# Side-chain replacements in a minibinder against bacterial dTTP/UTP pyrophosphatase

The starting design was an 80-residue helical minibinder, modelled with its first and fourth helices lying against bacterial dTTP/UTP pyrophosphatase. Every structure and binding effect described here was computed rather than measured.

Target sequence: MSKLVLASASPRRRELLARLGLPFTIQPSRIDESVYRHLPPAARVEALALAKARAVAAGLTDALVLGADTLVVCEGRVLGKPDSPAAAARMLAFLSGRTHTVYTGVAVVQAPRGPEGVTHARTAVTFRHLTPDQIEAYVATGEPLDKAGAYGIQGRGALLVAGIEGDYFNVVGLPLVQVEELLAIFGVDVWGRV

Starting design: SVDKREFYDMLFEIAKEKLFDGEIETPEDFLEVLKEYFKRKGKGYYSKKLDEIYEEARKKYKDPQLQMDYIYSEVRKLLR

Binder helix 1 ran along the target surface formed by Tyr36, Ala47, Leu50 and Arg54. The following loop and helix 2 met target His38 and Pro40, while helix 4 reached strand residues Tyr103, His120 and Arg122 of the target. Each variant was compared with the baseline, meaning the best design up to that point.

## Gln65Phe

Binder Gln65, in helix 4, rested against target Val73. With Gln65Phe engineered in, the binder was predicted to be a looser partner. The ring kept that contact and added target Pro41 and Gly76, so the extra packing did not help; the site may prefer a polar side chain.

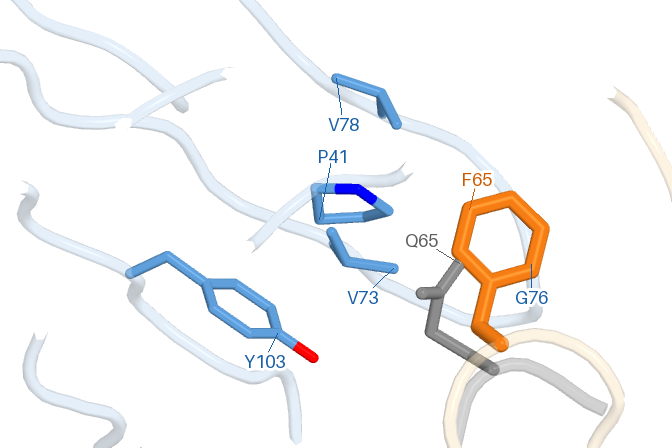
Gln65Phe, with the old side chain in gray, the new one in orange, and target residues including Pro41, Val73 and Gly76 in blue. Dashes in these pictures mark polar contacts in a single prediction; the text goes by what most predictions agree on, which may be fewer bonds.

## Tyr8Leu

Tyr8, in binder helix 1, lay among target Tyr36, Glu46, Ala47 and Leu50 and hydrogen-bonded to Glu46. For the Tyr8Leu variant, predicted affinity fell. Leucine reached only target Ala43 and Glu46, probably filling the site less well than the ring. Nearby, binder Leu11 lost target Leu39, and binder Asp9 exchanged its hydrogen bond to target Tyr36 for a salt bridge with Arg54.

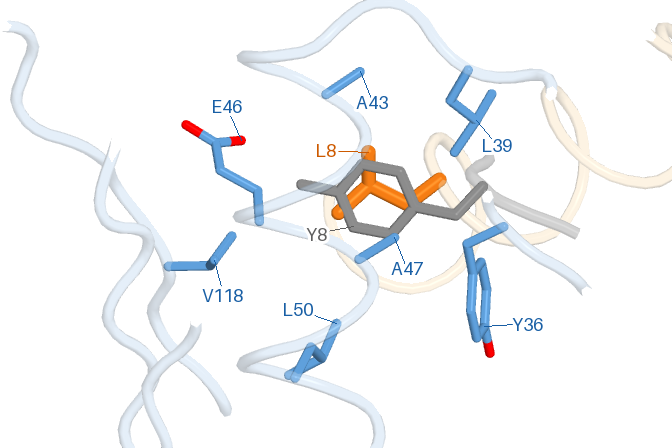
Tyr8Leu among target Tyr36, Ala43, Glu46, Ala47 and Leu50.

## Asp3Glu/Arg5Lys

Both binder residues sat near like charges: loop residue Asp3 near target Glu116, and Arg5 of helix 1 against target Arg54. Asp3Glu/Arg5Lys kept computed affinity near baseline. Glu3 made no lasting contact, and Lys5 still lay against target Arg54. Both charges were preserved, which may be why little changed.

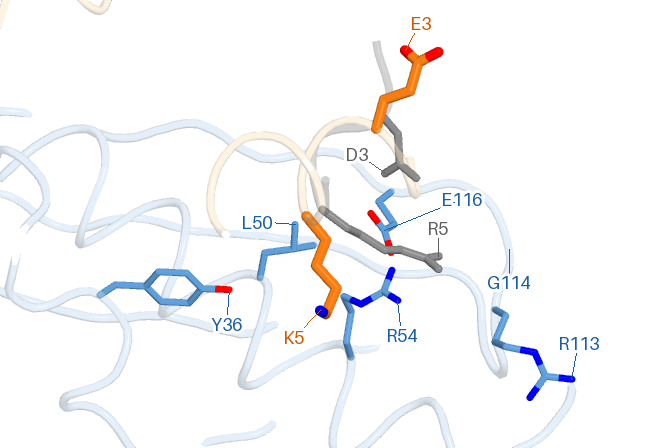
Asp3Glu/Arg5Lys with target Leu50, Arg54 and Glu116.

## Asp69Trp

Asp69, in binder helix 4, hydrogen-bonded to target Tyr103 and formed a salt bridge with Arg122. When the binder carried Asp69Trp, its predicted affinity fell sharply. The variant could not be placed reliably on the target. A bulky, neutral indole presumably removed the charge pairing and crowded the site.

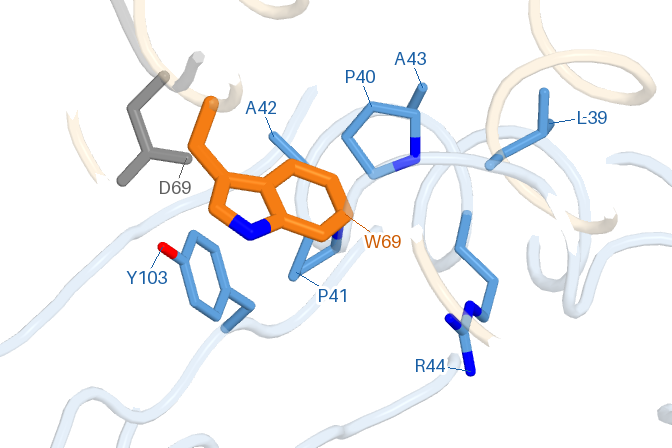
Asp69Trp laid onto the earlier design's pose, near target Pro41, Ala42 and Tyr103.

## Phe12Trp/Tyr72Arg

Phe12 of binder helix 1 touched target His38, while Tyr72 of helix 4 covered target Ala42, Ala43 and His120 and hydrogen-bonded to Glu46. Phe12Trp/Tyr72Arg made the binder a far looser partner in the prediction. No dependable bound arrangement emerged. Loss of the tyrosine's broad packing was a plausible cause, but the two replacements were not separated.

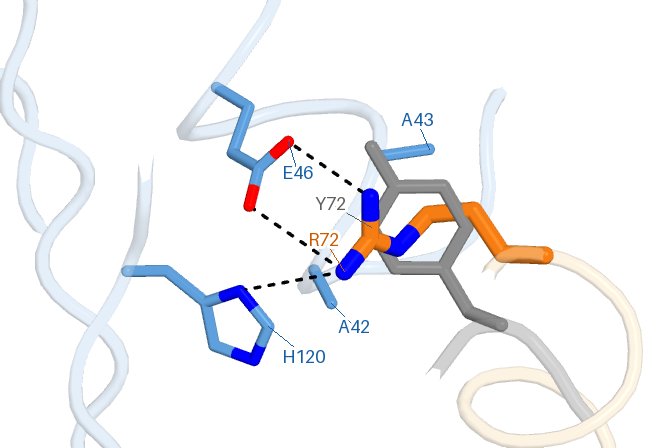
Tyr72Arg with target Ala42, Ala43, Glu46 and His120.

## Asp69Glu

This replacement lengthened the binder acid that engaged target Tyr103 and Arg122. For the Asp69Glu variant, modelled affinity dropped. Glutamate kept the hydrogen bond and salt bridge and also bonded to target His120, so the contacts did not explain the loss. Ordering a longer, more flexible chain may have carried a cost.

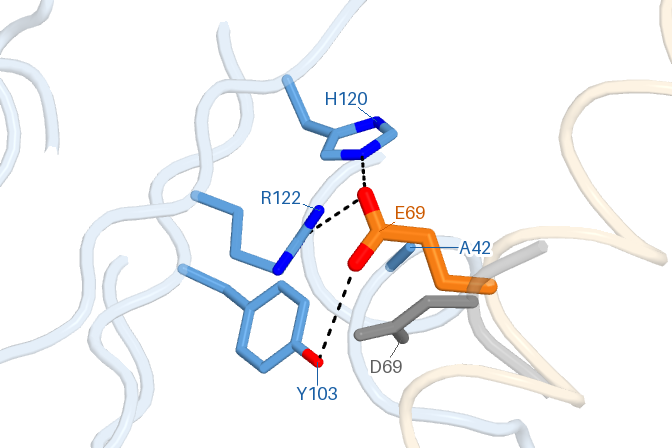
Asp69Glu with target Tyr103, His120 and Arg122.

## Phe30Gly

Phe30, in binder helix 2, lay against target Pro40. Relative to the baseline, Phe30Gly greatly lowered predicted affinity. The binder's position on the target became uncertain. Glycine removed the ring facing the proline and, being a poor helix former, may also have destabilized the binder.

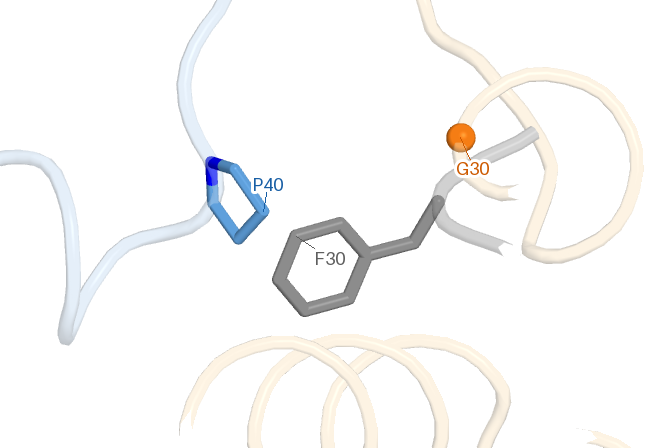
Phe30Gly beside target Pro40.

## Asp3Glu

Binder Asp3, near target Glu116, was here replaced alone. With Asp3Glu in place, expected affinity held about steady. Glu3 found no stable partner on the target, suggesting that the acid's length mattered little.

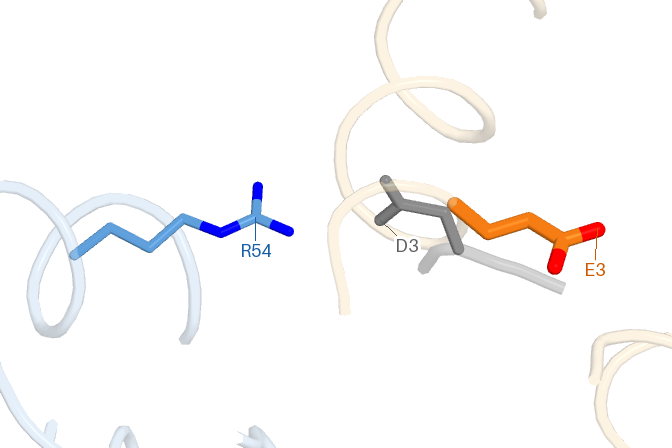
Asp3Glu with target Arg54.

## Lys4Met

Lys4, at the start of binder helix 1, leaned on target Val118. Engineering in Lys4Met was predicted to make the binder a much tighter partner, and this variant became the baseline.

Methionine only grazed target Glu46, Leu50 and Val118. Binder Tyr8 and Met68 lost their packing against target Leu50 and Pro40, respectively, and binder Ile24 lost its backbone hydrogen bond to target His38. The contacts therefore did not account for the gain. A neutral side chain may have avoided the cost of stripping water from a charge beside nonpolar residues.

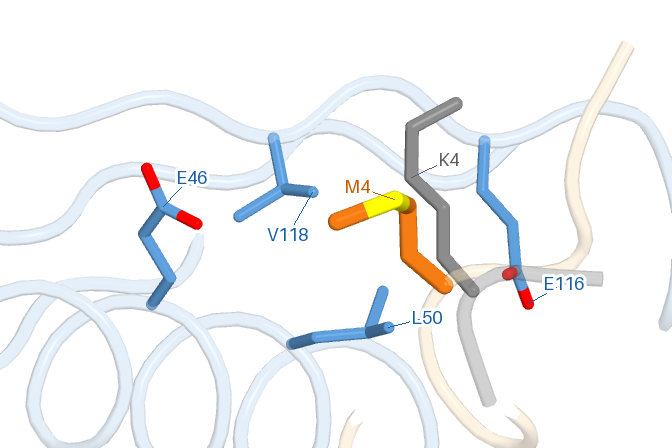
Lys4Met with target Glu46, Leu50 and Val118.

## Arg76Val

Arg76, in binder helix 4, formed a salt bridge with target Glu46 and a hydrogen bond to the Val118 backbone. For the Arg76Val variant, computed affinity fell. The short, nonpolar valine made no persistent contact. Losing those polar links apparently outweighed contacts gained by binder Tyr8, Phe12 and Ile24.

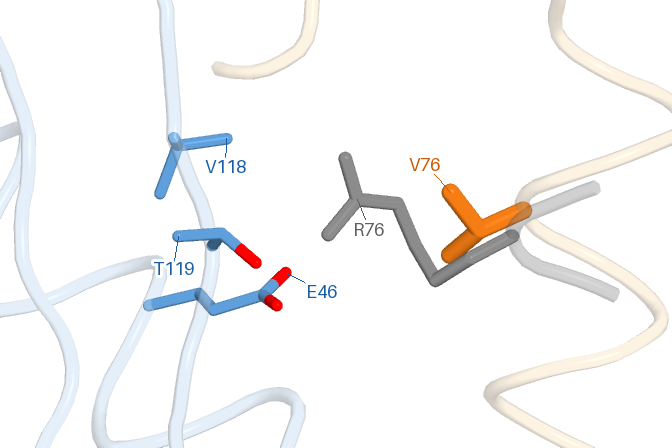
Arg76Val with target Glu46, Val118 and Thr119.

## Phe30Trp

Binder Phe30 touched the target only at Pro40. Phe30Trp raised predicted affinity above the baseline and was carried forward with Lys4Met. The indole spanned target Pro40 and Ala43, while binder Tyr8 regained target Leu50 and binder Met68 regained Pro40. The larger ring probably covered this nonpolar patch more fully, consistent with the loss seen with glycine.

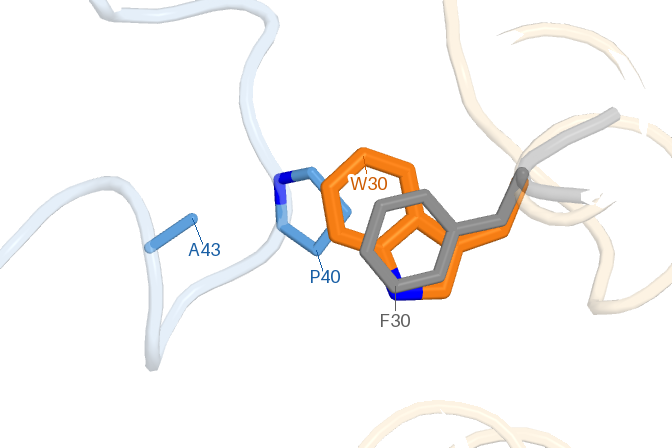
Phe30Trp beside target Pro40 and Ala43.

## Gly22Glu/Trp30Leu

Binder loop residue Gly22 brushed target His38, and binder Trp30 covered target Pro40 and Ala43. When the binder carried Gly22Glu/Trp30Leu, its modelled affinity declined. Glu22 remained marginal, and Leu30 only skimmed target Pro40, although binder Leu11 and Ile24 gained contacts. Reduced coverage at position 30 fitted the earlier results, but replacing the flexible glycine may also have contributed.

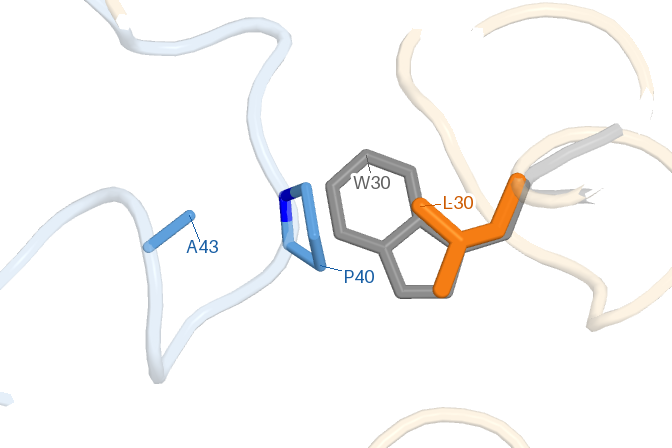
Trp30Leu beside target Pro40 and Ala43.

## Phe20Gly

Phe20, in the same binder loop, had no sustained contact with the target. With Phe20Gly, the binder was predicted to be an essentially unchanged partner. The backbones of binder Gly20 and Ile24 bonded to target His38, while binder Glu23 lost its hydrogen bond there and Met68 left target Pro40. These shifts may have cancelled out.

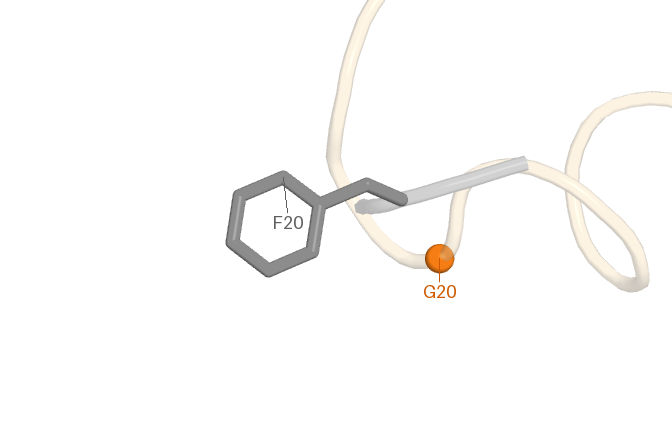
Phe20Gly, with the old binder laid onto the new pose and no target residue close enough to draw.

## Glu23Asp

Binder loop residue Glu23 lay against target His38 and hydrogen-bonded to it. For the Glu23Asp variant, predicted affinity stayed roughly level. The shorter acid kept the hydrogen bond, which seemed sufficient. Binder Ile24 gained a backbone bond to target His38, while binder Asp3 lost a salt bridge that it made with target Arg54 in the baseline.

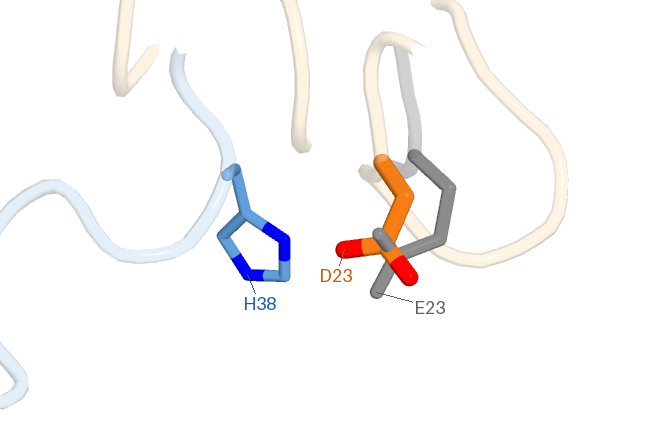
Glu23Asp beside target His38.

## Asp9Val

Asp9, in binder helix 1, hydrogen-bonded to target Tyr36. Asp9Val kept computed affinity close to baseline. Valine made only glancing contact with the tyrosine, suggesting that the hydrogen bond had contributed little, perhaps because water could take its place.

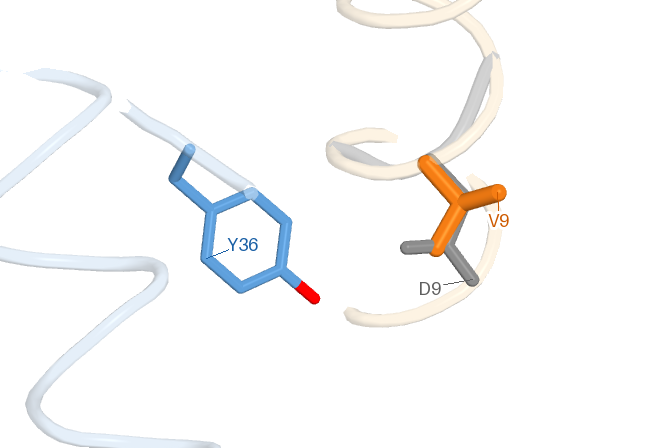
Asp9Val beside target Tyr36.

## Arg5Met/Phe12Ser

In binder helix 1, Arg5 pressed against the like-charged target Arg54, and Phe12 touched target Val35 and His38. With Arg5Met/Phe12Ser in place, predicted affinity rose, and both replacements joined the baseline.

Met5 settled among target Tyr36, Ala47, Leu50, Ala51 and Arg54, whereas Ser12 lightly met target Val35, Tyr36 and Leu39. Binder Leu11 and Gly22 gained contacts as Tyr8 and Glu23 lost some packing. Exchanging charge repulsion for nonpolar packing was a likely benefit, although neither replacement was tested alone.

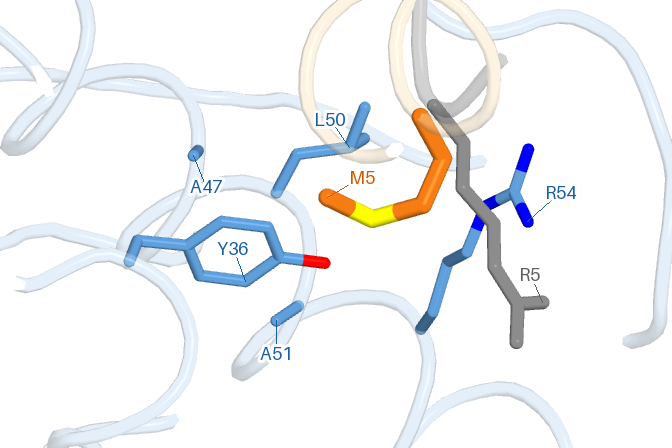
Arg5Met among target Tyr36, Ala47, Leu50, Ala51 and Arg54.

## Met5Leu/Asp69Met

Binder Met5 occupied the patch between target Tyr36 and Arg54, and binder Asp69 engaged target Tyr103 and Arg122. Introducing Met5Leu/Asp69Met was predicted to give a looser partner. Leu5 no longer reached target Tyr36 or Ala47, and Met69 touched target Arg122 without any polar bond. Binder Gln65 and Ile24 also lost contacts, while Ser12 gained a hydrogen bond to the target Val35 backbone. Either replacement could have been responsible, though position 69 had already proved sensitive.

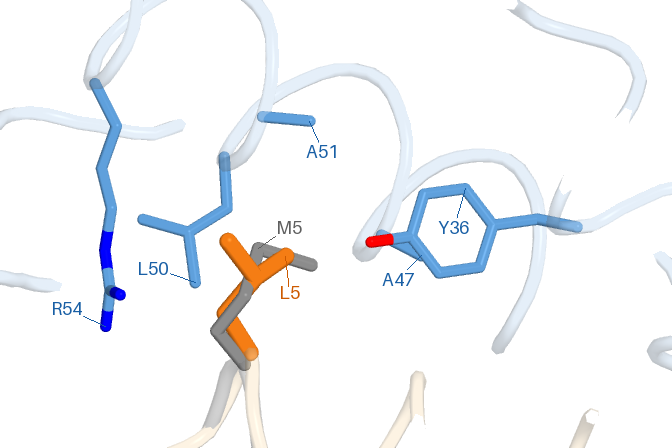
Met5Leu with target Tyr36, Ala47, Leu50, Ala51 and Arg54.

## Tyr8Phe

Binder Tyr8 now contacted target Tyr36, Leu39, Glu46 and Ala47, with its hydroxyl bonded to Glu46. For the Tyr8Phe variant, expected affinity stayed about level, and tyrosine was retained. Phenylalanine lost the hydrogen bond but kept the packing and added target Ala43. Taken with Tyr8Leu, this suggested that the ring mattered more than the hydroxyl.

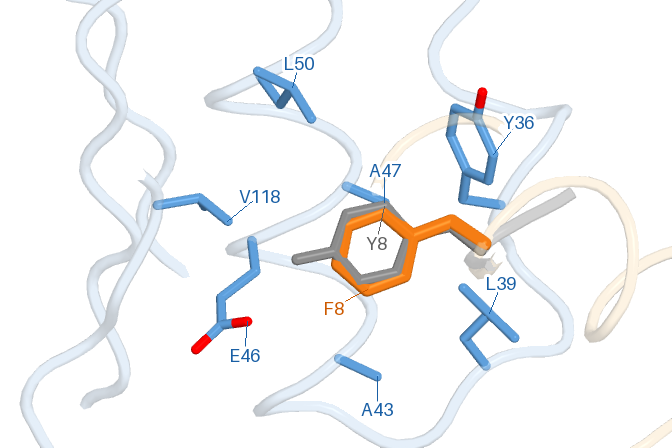
Tyr8Phe among target Tyr36, Leu39, Ala43, Glu46 and Ala47.

## Lys4Met/Arg5Met/Phe12Ser/Phe30Trp

The best design overall combined these replacements. Its interface was modelled with confidence, and it was predicted to bind far better than the starting design.

Final design: SVDMMEFYDMLSEIAKEKLFDGEIETPEDWLEVLKEYFKRKGKGYYSKKLDEIYEEARKKYKDPQLQMDYIYSEVRKLLR

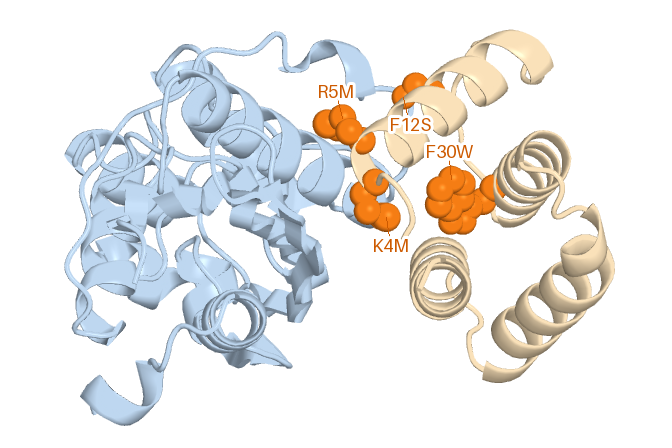
The final complex, with the target in pale blue, the binder in pale orange, and the side chains of Lys4Met/Arg5Met/Phe12Ser/Phe30Trp as orange spheres.

## What the target wants from a binder

The predictions favored nonpolar side chains along binder helix 1: methionine at position 4 beside target Val118, an aromatic ring at position 8 between target Tyr36 and Glu46, and methionine at position 5, tested alongside Ser12, against target Leu50 and Ala51. Target Pro40 and Ala43 were best covered by a large aromatic at binder position 30, with tryptophan ahead of phenylalanine.

Along binder helix 4, the predictions favored specific polar partners: Asp69 for target Tyr103 and Arg122, Arg76 for target Glu46, and glutamine over phenylalanine at position 65. Binder Tyr72 also appeared worth keeping, although it was never replaced alone. Binder positions 3, 9, 20 and 23 tolerated the replacements tried.

The changes to avoid in the binder, by these predictions, were trading the rings at positions 8 and 30 for smaller side chains, placing lysine at position 4 or possibly any positive charge at position 5, removing the Arg76 salt bridge, and replacing Asp69, even with glutamate.